How does a small protein get a grip on a surface where greasy and charged groups sit side by side? The target here, a DUF1877 domain-containing protein from Streptomycetaceae, presents aromatic rings and an N-terminal methionine among acids, arginines and exposed backbone. A binder has to cover the nonpolar parts while finding partners for the polar groups it shields from water.

The target sequence is: MSLNVDTFIYEANGKWTLLEDPDDDYNKTRAGFESARQKLWGSAAVQALGAHFFPRLDGDNLQVEPGEIDDFLAECGAIRPHLDQLGEVSGYGTEYVTKCFNNIVAASVRAKAEGGGVIVW

The starting design, an 85-residue minibinder, is: NPGSPEPQLEDYFTGLEKVFSAKAFADLRENDPEFQGLQAENLAIKANAAKDPEKALKQVMDFRTRLKVLLWDRGYKNFRKYLNQ

Predicted structure:
Amino acid sequence: MSLNVDTFIYEANGKWTLLEDPDDDYNKTRAGFESARQKLWGSAAVQALGAHFFPRLDGDNLQVEPGEIDDFLAECGAIRPHLDQLGEVSGYGTEYVTKCFNNIVAASVRAKAEGGGVIVW
Amino acid sequence: NPGSPEPQLEDYFTGLEKVFSAKAFADLRENDPEFQGLQAENLAIKANAAKDPEKALKQVMDFRTRLKVLLWDRGYKNFRKYLNQ
């Protein structure tokens, strides 16, 4: 299996619910190969950027709660200038890494607008 | 990889077979109607994959999310830790 990113909200009863994909386009949910957990998101290069959220994917889900979305988007902002480097060190190339990164950012922007969170899993 | 950056459809089904056959999920496989329903759906998607691979890929991507949600609800929030037991 590969990683996907989903936006979720908490219902009034406390249960979380995934928001449906707007276009039923699986390319918008793609967050990387399973190997991206080690080669990209949990890599030494990402950790060296001061990332605290993305490295959780090396061995776990990345669940960003509604109250954490702004901090997570700030971490995305710290990573964004280095996508060429991450494309090289991961072996996936800039275009693939940028696509997966942009999908995670888009889900997080949607989460902020909806008062929800994201999960990468 | 000089090959495709996209996983092959067969790689998705191989990964799903590991989940549905995992020893840790034997009770779900025997006793959980929702788990059994997802297993039957997986087999149905796989059976038609050659006829319409693009549709099968969309179906498997949505299906995987529903499987992850089910396992989460059953107490297996990080289900990957259980696949080699």

Every structure and outcome here is computed, and none comes from a measurement. Each variant is made from the running best and compared with it, and swaps always refer to the binder.

## M61L/R80D

True or false: the M61L/R80D variant binds less tightly than the starting design. True, it is predicted to bind less tightly.

In the starting design, M61 in helix 4 rests against target Y26. Binder R80, in helix 5, forms a salt bridge with target E34 and a hydrogen bond to the W121 backbone, though it also lies near the positive R37. The variant cannot be placed reliably on the target, so its contacts are unknown, and neither swap can be blamed alone.

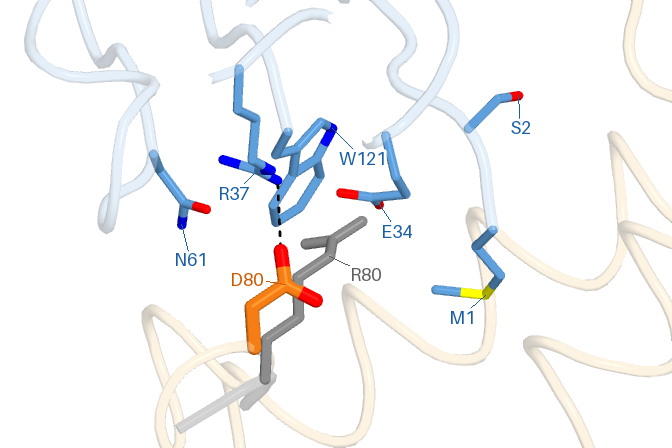
R80D near target E34, R37 and W121, with the old side chain in gray, the new one in orange and target residues in blue. Only one of the repeated predictions is pictured each time, with dashes for its possible hydrogen bonds; the text counts only contacts that most of the models share.

## W72V

Is W72V an upgrade? Yes, a predicted upgrade, and it becomes the running best.

The helix 4 tryptophan lies against target W16, I119 and W121, and valine keeps only W16 and W121. Elsewhere, binder P2 settles onto target F33 and Y96 and binder Q8 hydrogen-bonds to target R30, while contacts made by binder P5, E6 and Y12 drop away. The benefit may come from this wider rearrangement more than from valine itself.

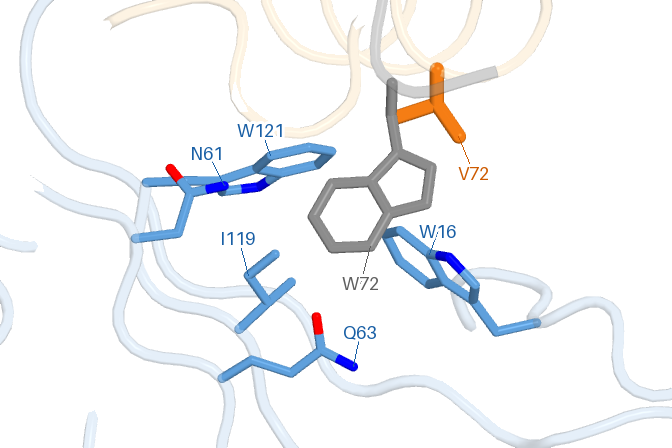
W72V beside target W16, I119 and W121.

## V19M

Which better describes V19M: a stronger binder than the running best, or a weaker one? A far weaker one, by prediction.

V19, in binder helix 1, touches the target's first residue, M1. With methionine in its place, no dependable binding arrangement emerges. The longer side chain plausibly crowds a spot that suits compact valine.

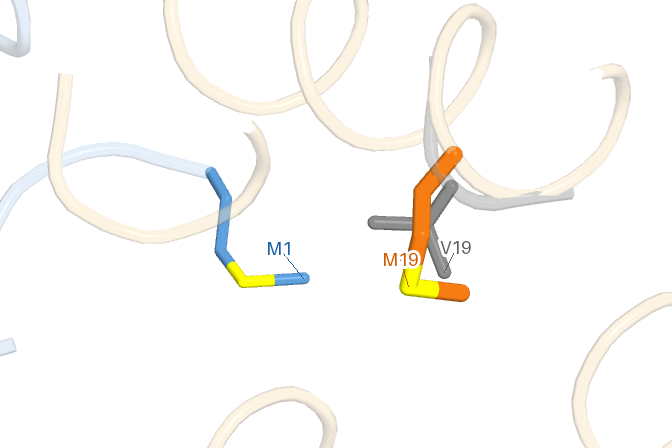
V19M beside target M1, with the variant overlaid on the earlier design's pose.

## D11Y

Where does D11Y stand relative to the running best? Far behind in predicted binding.

From helix 1, binder D11 hydrogen-bonds to target S2 and the E34 backbone, lies against F33 and E34, and pairs its own backbone with that of M1. The tyrosine variant has no trustworthy modelled position. A bulky ring is probably a poor substitute for a small carboxylate among these closely spaced polar partners.

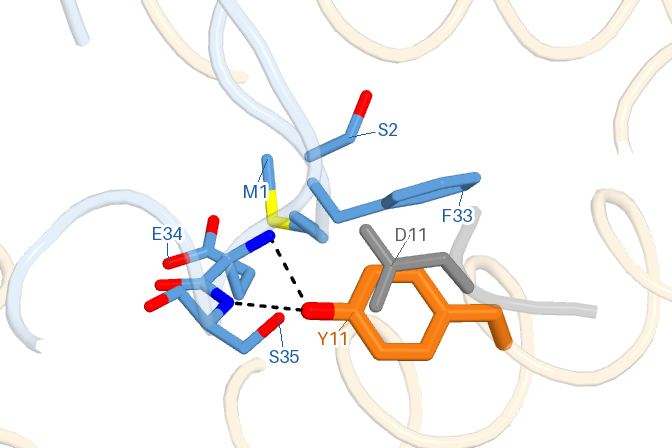
D11Y among target M1, S2, F33 and E34.

## Q8S/R64W

True or false: Q8S/R64W binds less tightly than the running best. True, and the computed loss is large.

Q8 in binder helix 1 hydrogen-bonds to target R30 and leans on R30 and F33, whereas the shorter serine makes no lasting contact. In helix 4, binder R64 hydrogen-bonds to target T29 and the backbone of M1 and L3, while tryptophan simply rests on M1. The whole binder shifts, and its P2 leaves target F33 and Y96. Either swap, or both, could be responsible.

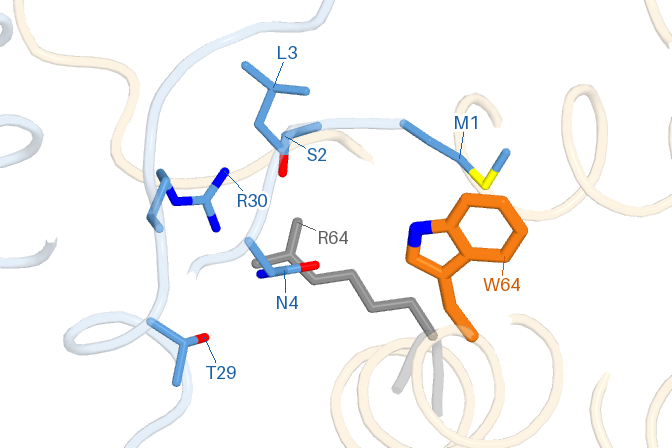
R64W near target M1, L3, N4 and T29.

## P7K

Is P7K an upgrade? No, it is predicted to be a steep downgrade.

Both proline and lysine touch target F33 from helix 1, but binder Q8 loses its contact with that ring, and binder K81 loses a salt bridge to target D60. A long, charged side chain may suit this aromatic patch less well than a compact nonpolar one, though the contacts hardly explain so large a drop.

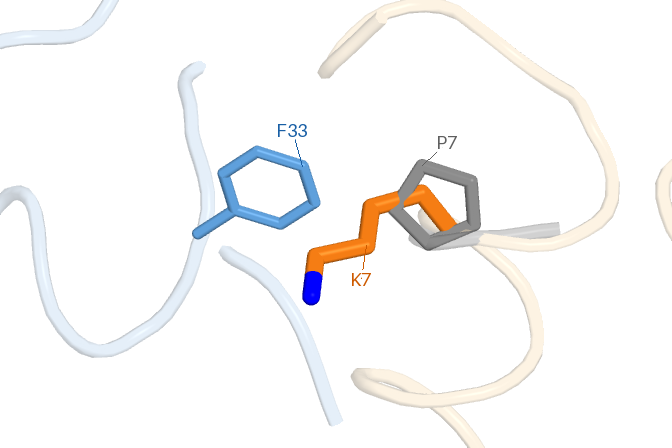
P7K next to target F33.

## P2A/L16I

Is P2A/L16I a stronger binder than the running best, or a weaker one? A much weaker one, according to the prediction.

P2, in the binder's opening loop, lies against target F33, Y92 and Y96, and alanine misses Y92. In helix 1, isoleucine touches target M1 just as L16 does, but binder Y12 loses its backbone hydrogen bond to that methionine. Reduced aromatic contact and altered branching beside M1 could both matter, and this variant cannot separate them.

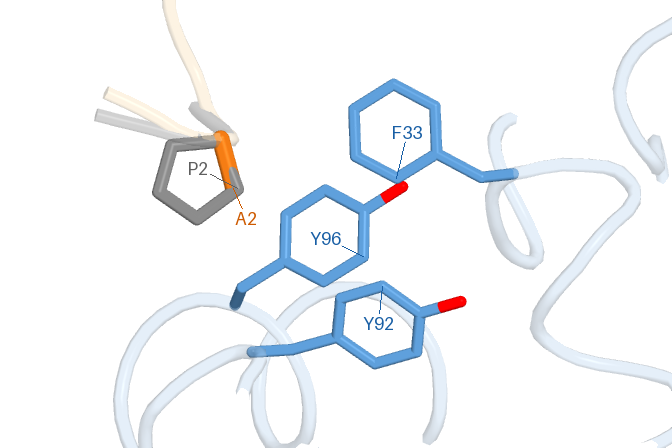
P2A facing target F33, Y92 and Y96.

## R64L

How does R64L place against the running best? Ahead in predicted binding, so the swap is carried forward.

Leucine gives up arginine's hydrogen bonds and sits against target M1. Meanwhile binder D11 gains a hydrogen bond to the target S2 backbone, binder K58 pairs with target D24, and binder M61 meets target R30. Removing a long, positive side chain may let the neighbors fit better, which would outweigh the lost bonds.

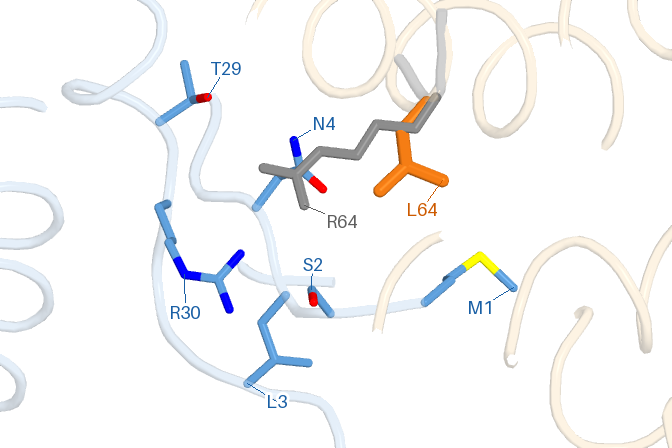
R64L near target M1, L3, N4 and T29.

## P2V

True or false: P2V holds the target less tightly than the running best does. True, its modelled binding is weaker.

Like alanine, valine keeps target F33 and Y96 but misses Y92. This time the swap stands alone, suggesting that proline's ring shape or its stiffening of the loop matters beyond simple greasiness.

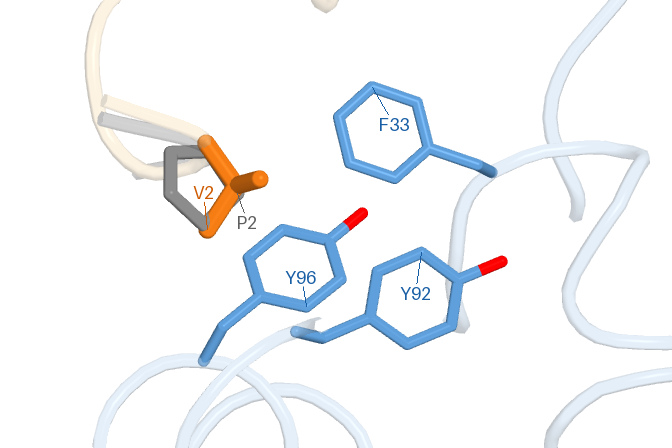
P2V facing target F33, Y92 and Y96.

## K58Y

Is K58Y an upgrade? No, more of a sidegrade in the prediction, and K58 stays.

The helix 4 lysine forms a salt bridge with target D24 and touches Y26, while tyrosine keeps only the Y26 contact. A close approach between two acids, binder D62 and target D24, also disappears, perhaps offsetting the lost bridge.

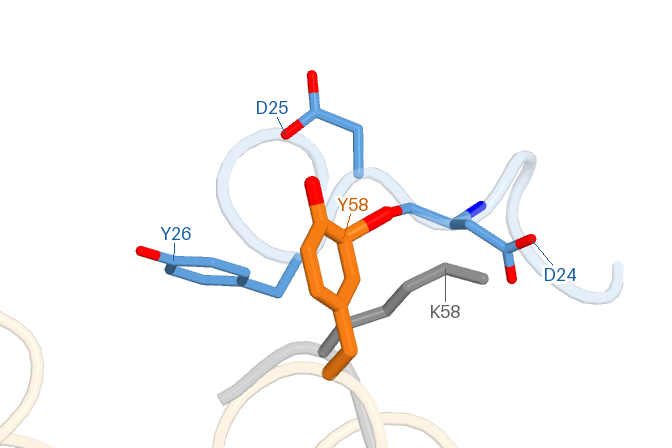
K58Y beside target D24 and Y26.

## G3E

Which describes G3E better, a stronger binder than the running best or a weaker one? A weaker one, as computed.

G3 in the binder's opening loop only grazes target Y96. Glutamate reaches target K99 for a salt bridge but also comes near the negative E95, and binder M61 and R80 lose contacts elsewhere. Repulsion, or the loss of glycine's backbone freedom, may cost more than the bridge repays.

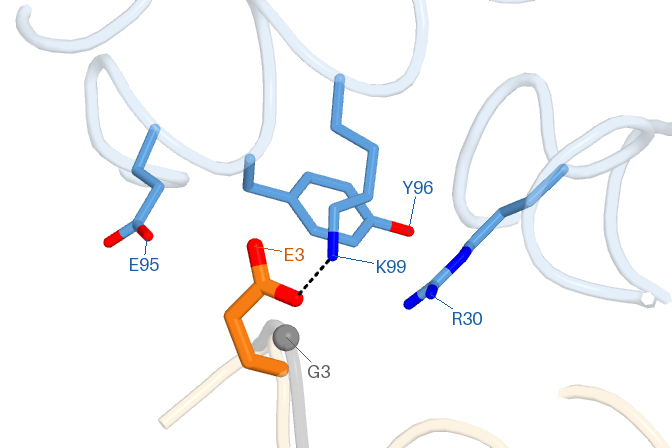
G3E near target E95, Y96 and K99.

## L64D

Where does L64D stand relative to the running best? Ahead in modelled binding, and it takes over as the running best.

Aspartate keeps the contact with target M1 and adds a hydrogen bond to the S2 backbone. Binder Y12 gains hydrogen bonds to target M1 and N4 and a contact with R30, although binder D11 gives up its bonds to the M1 and S2 backbone. Leucine and aspartate are both shorter than arginine and lack its positive charge, and aspartate may have the further advantage of satisfying exposed backbone.

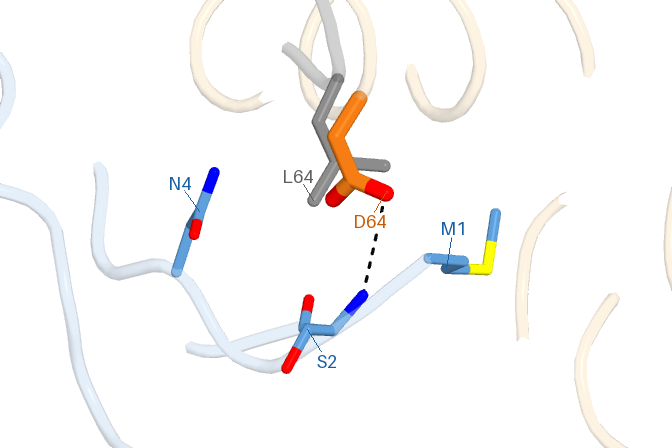
L64D beside target M1, S2 and N4.

## P2D

True or false: P2D binds less tightly than the running best. True, its expected affinity is lower.

Proline here covers target F33 and Y96, whereas aspartate finds no stable partner. Hydrogen bonds from binder M61 and T65 to target N4 also go. A carboxylate probably prefers water to the faces of aromatic rings.

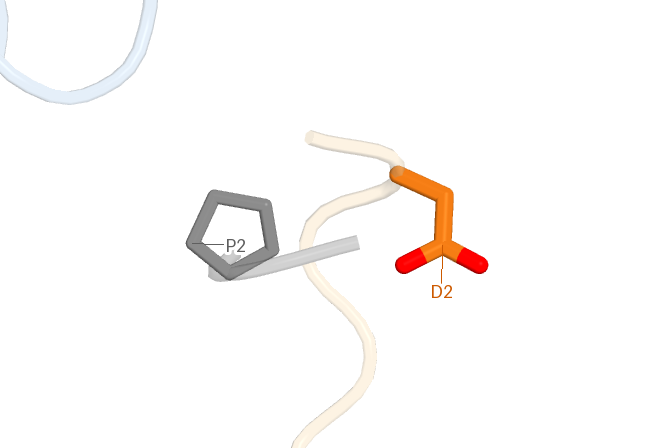
P2D with the old binder overlaid on the new pose and no target residue near enough to draw.

## P7V

Is P7V an upgrade? No, predicted binding is about equal, so proline stays.

Valine touches target F33 as proline does, and the loss of hydrogen bonds from binder M61 and T65 to target N4 carries no evident net cost. Set beside the lysine result, this suggests that binder position 7 needs a compact nonpolar group, which need not be proline.

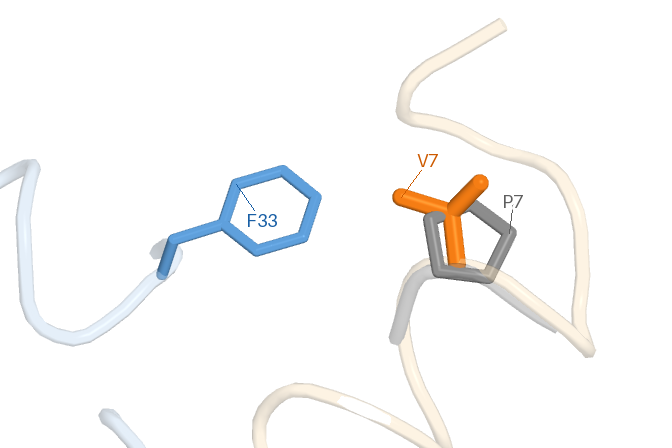
P7V next to target F33.

## R80E

Is R80E stronger or weaker than the running best? Neither; it is predicted to bind equivalently, and R80 is kept.

Arginine pairs with target E34 while sitting near the like-charged R37. Glutamate reverses this, pairing with R37 while sitting near E34. Either charge meets both attraction and repulsion, which may explain the tie despite some lost hydrogen bonds. The earlier decline with M61L/R80D is therefore hard to pin on negative charge alone.

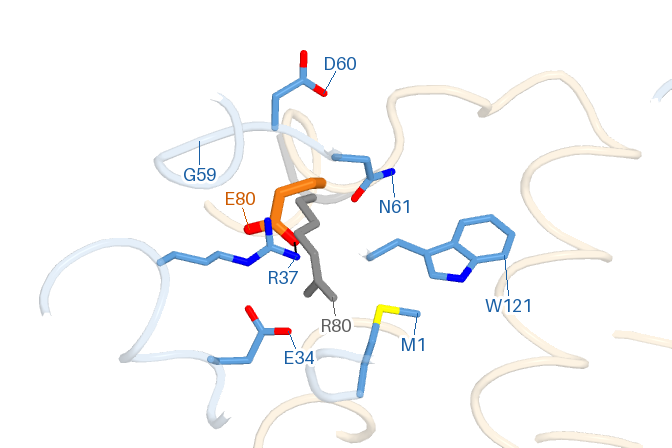
R80E near target E34, R37 and D60.

## V72W/F79P

Where does V72W/F79P land against the running best? Ahead in predicted binding, and both swaps are carried forward.

In the running best, V72 only brushes target W16 and W121, and the restored tryptophan sits against both. In helix 5, proline keeps F79's contact with target M1 but lets go of W121. New hydrogen bonds link binder T65 to target D6 and binder N78 to the target G59 backbone, while some packing elsewhere is lost.

Valine beat tryptophan earlier, so the preference at binder position 72 may depend on its surroundings. Perhaps proline frees room near target W121, but neither swap is tested alone in this background.

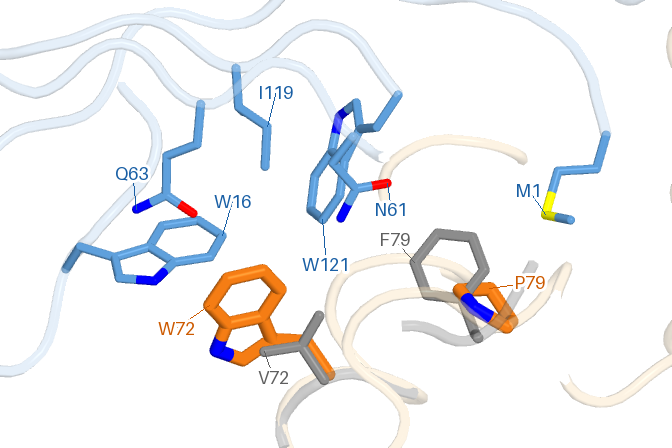
V72W/F79P beside target M1, W16 and W121.

## D11R

True or false: D11R binds less tightly than the running best. True, by a wide predicted margin.

Binder D11 now forms a salt bridge with target R30 as well as hydrogen bonds to S2 and the E34 backbone. Arginine loses all of these, keeping only the contact with F33, and binder Y12 also parts from target R30. Added length and reversed charge probably disrupt the network, and new contacts with target Y26 do not make up for it.

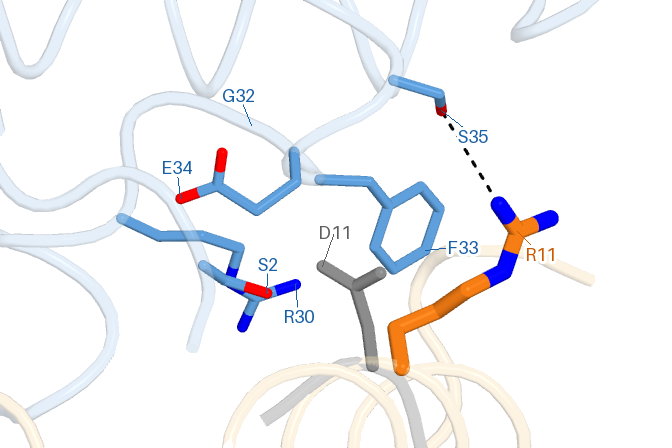
D11R among target S2, R30, F33 and E34.

## D11H

Is D11H an upgrade? No, it is a large computed downgrade.

Histidine keeps the contact with target F33 and the bond to the E34 backbone, but loses the S2 bond and the R30 salt bridge. Binder P7 also leaves target F33, and binder Y12 leaves target R30. With tyrosine, arginine and histidine all faring poorly, the position appears to need aspartate's small size, its negative charge, or both.

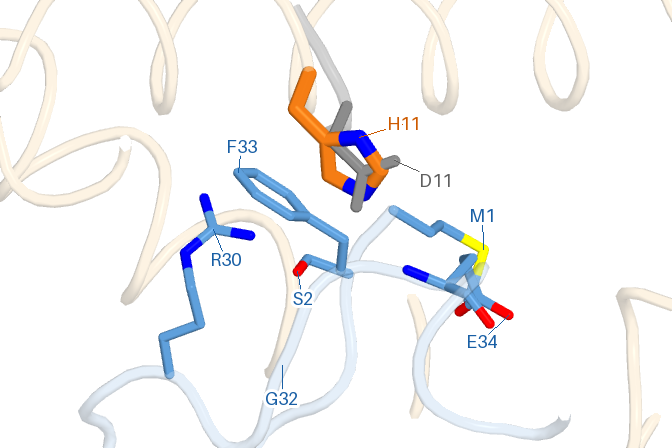
D11H among target S2, R30, F33 and E34.

## What this target wants

The overall best is the V72W/F79P variant, predicted to bind far better than the starting design. Since position 72 has returned to tryptophan, its net change is just R64D/F79P.

Its sequence is: NPGSPEPQLEDYFTGLEKVFSAKAFADLRENDPEFQGLQAENLAIKANAAKDPEKALKQVMDFDTRLKVLLWDRGYKNPRKYLNQ

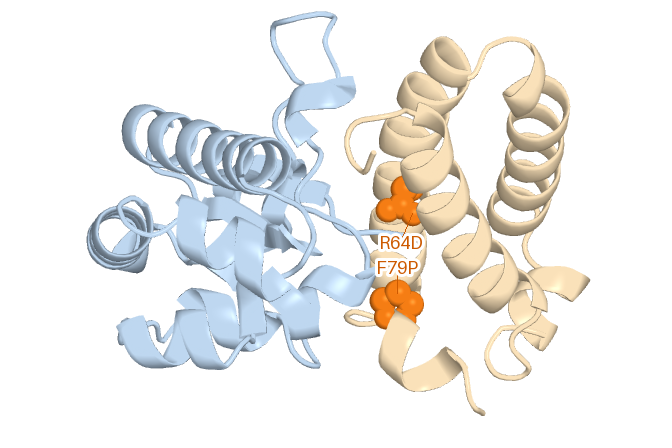
The final complex, with the target in pale blue, the binder in pale orange and the side chains that differ from the start as orange spheres.

The predictions favor a binder that surrounds the target's N-terminus. Binder Y12, L16, V19 and P79 supply nonpolar surface around target M1, while binder D11, D64 and K68 hydrogen-bond to target S2. D11, which also pairs with target R30, tolerates none of the replacements tried. At binder position 64, aspartate is preferred to leucine, and leucine to arginine.

For the target's F33, Y92 and Y96 patch, they favor compact nonpolar residues: proline at binder position 2, and proline or valine at 7. Target W16 and W121 are met by a hydrophobic residue at binder position 72, whose best size seems to depend on context. Binder positions 58 and 80 are more forgiving, accepting tyrosine and glutamate respectively.

The predictions argue against bulky or positive residues at binder position 11, methionine at 19, and charges such as aspartate at 2, glutamate at 3 or lysine at 7 beside the target's aromatic patch.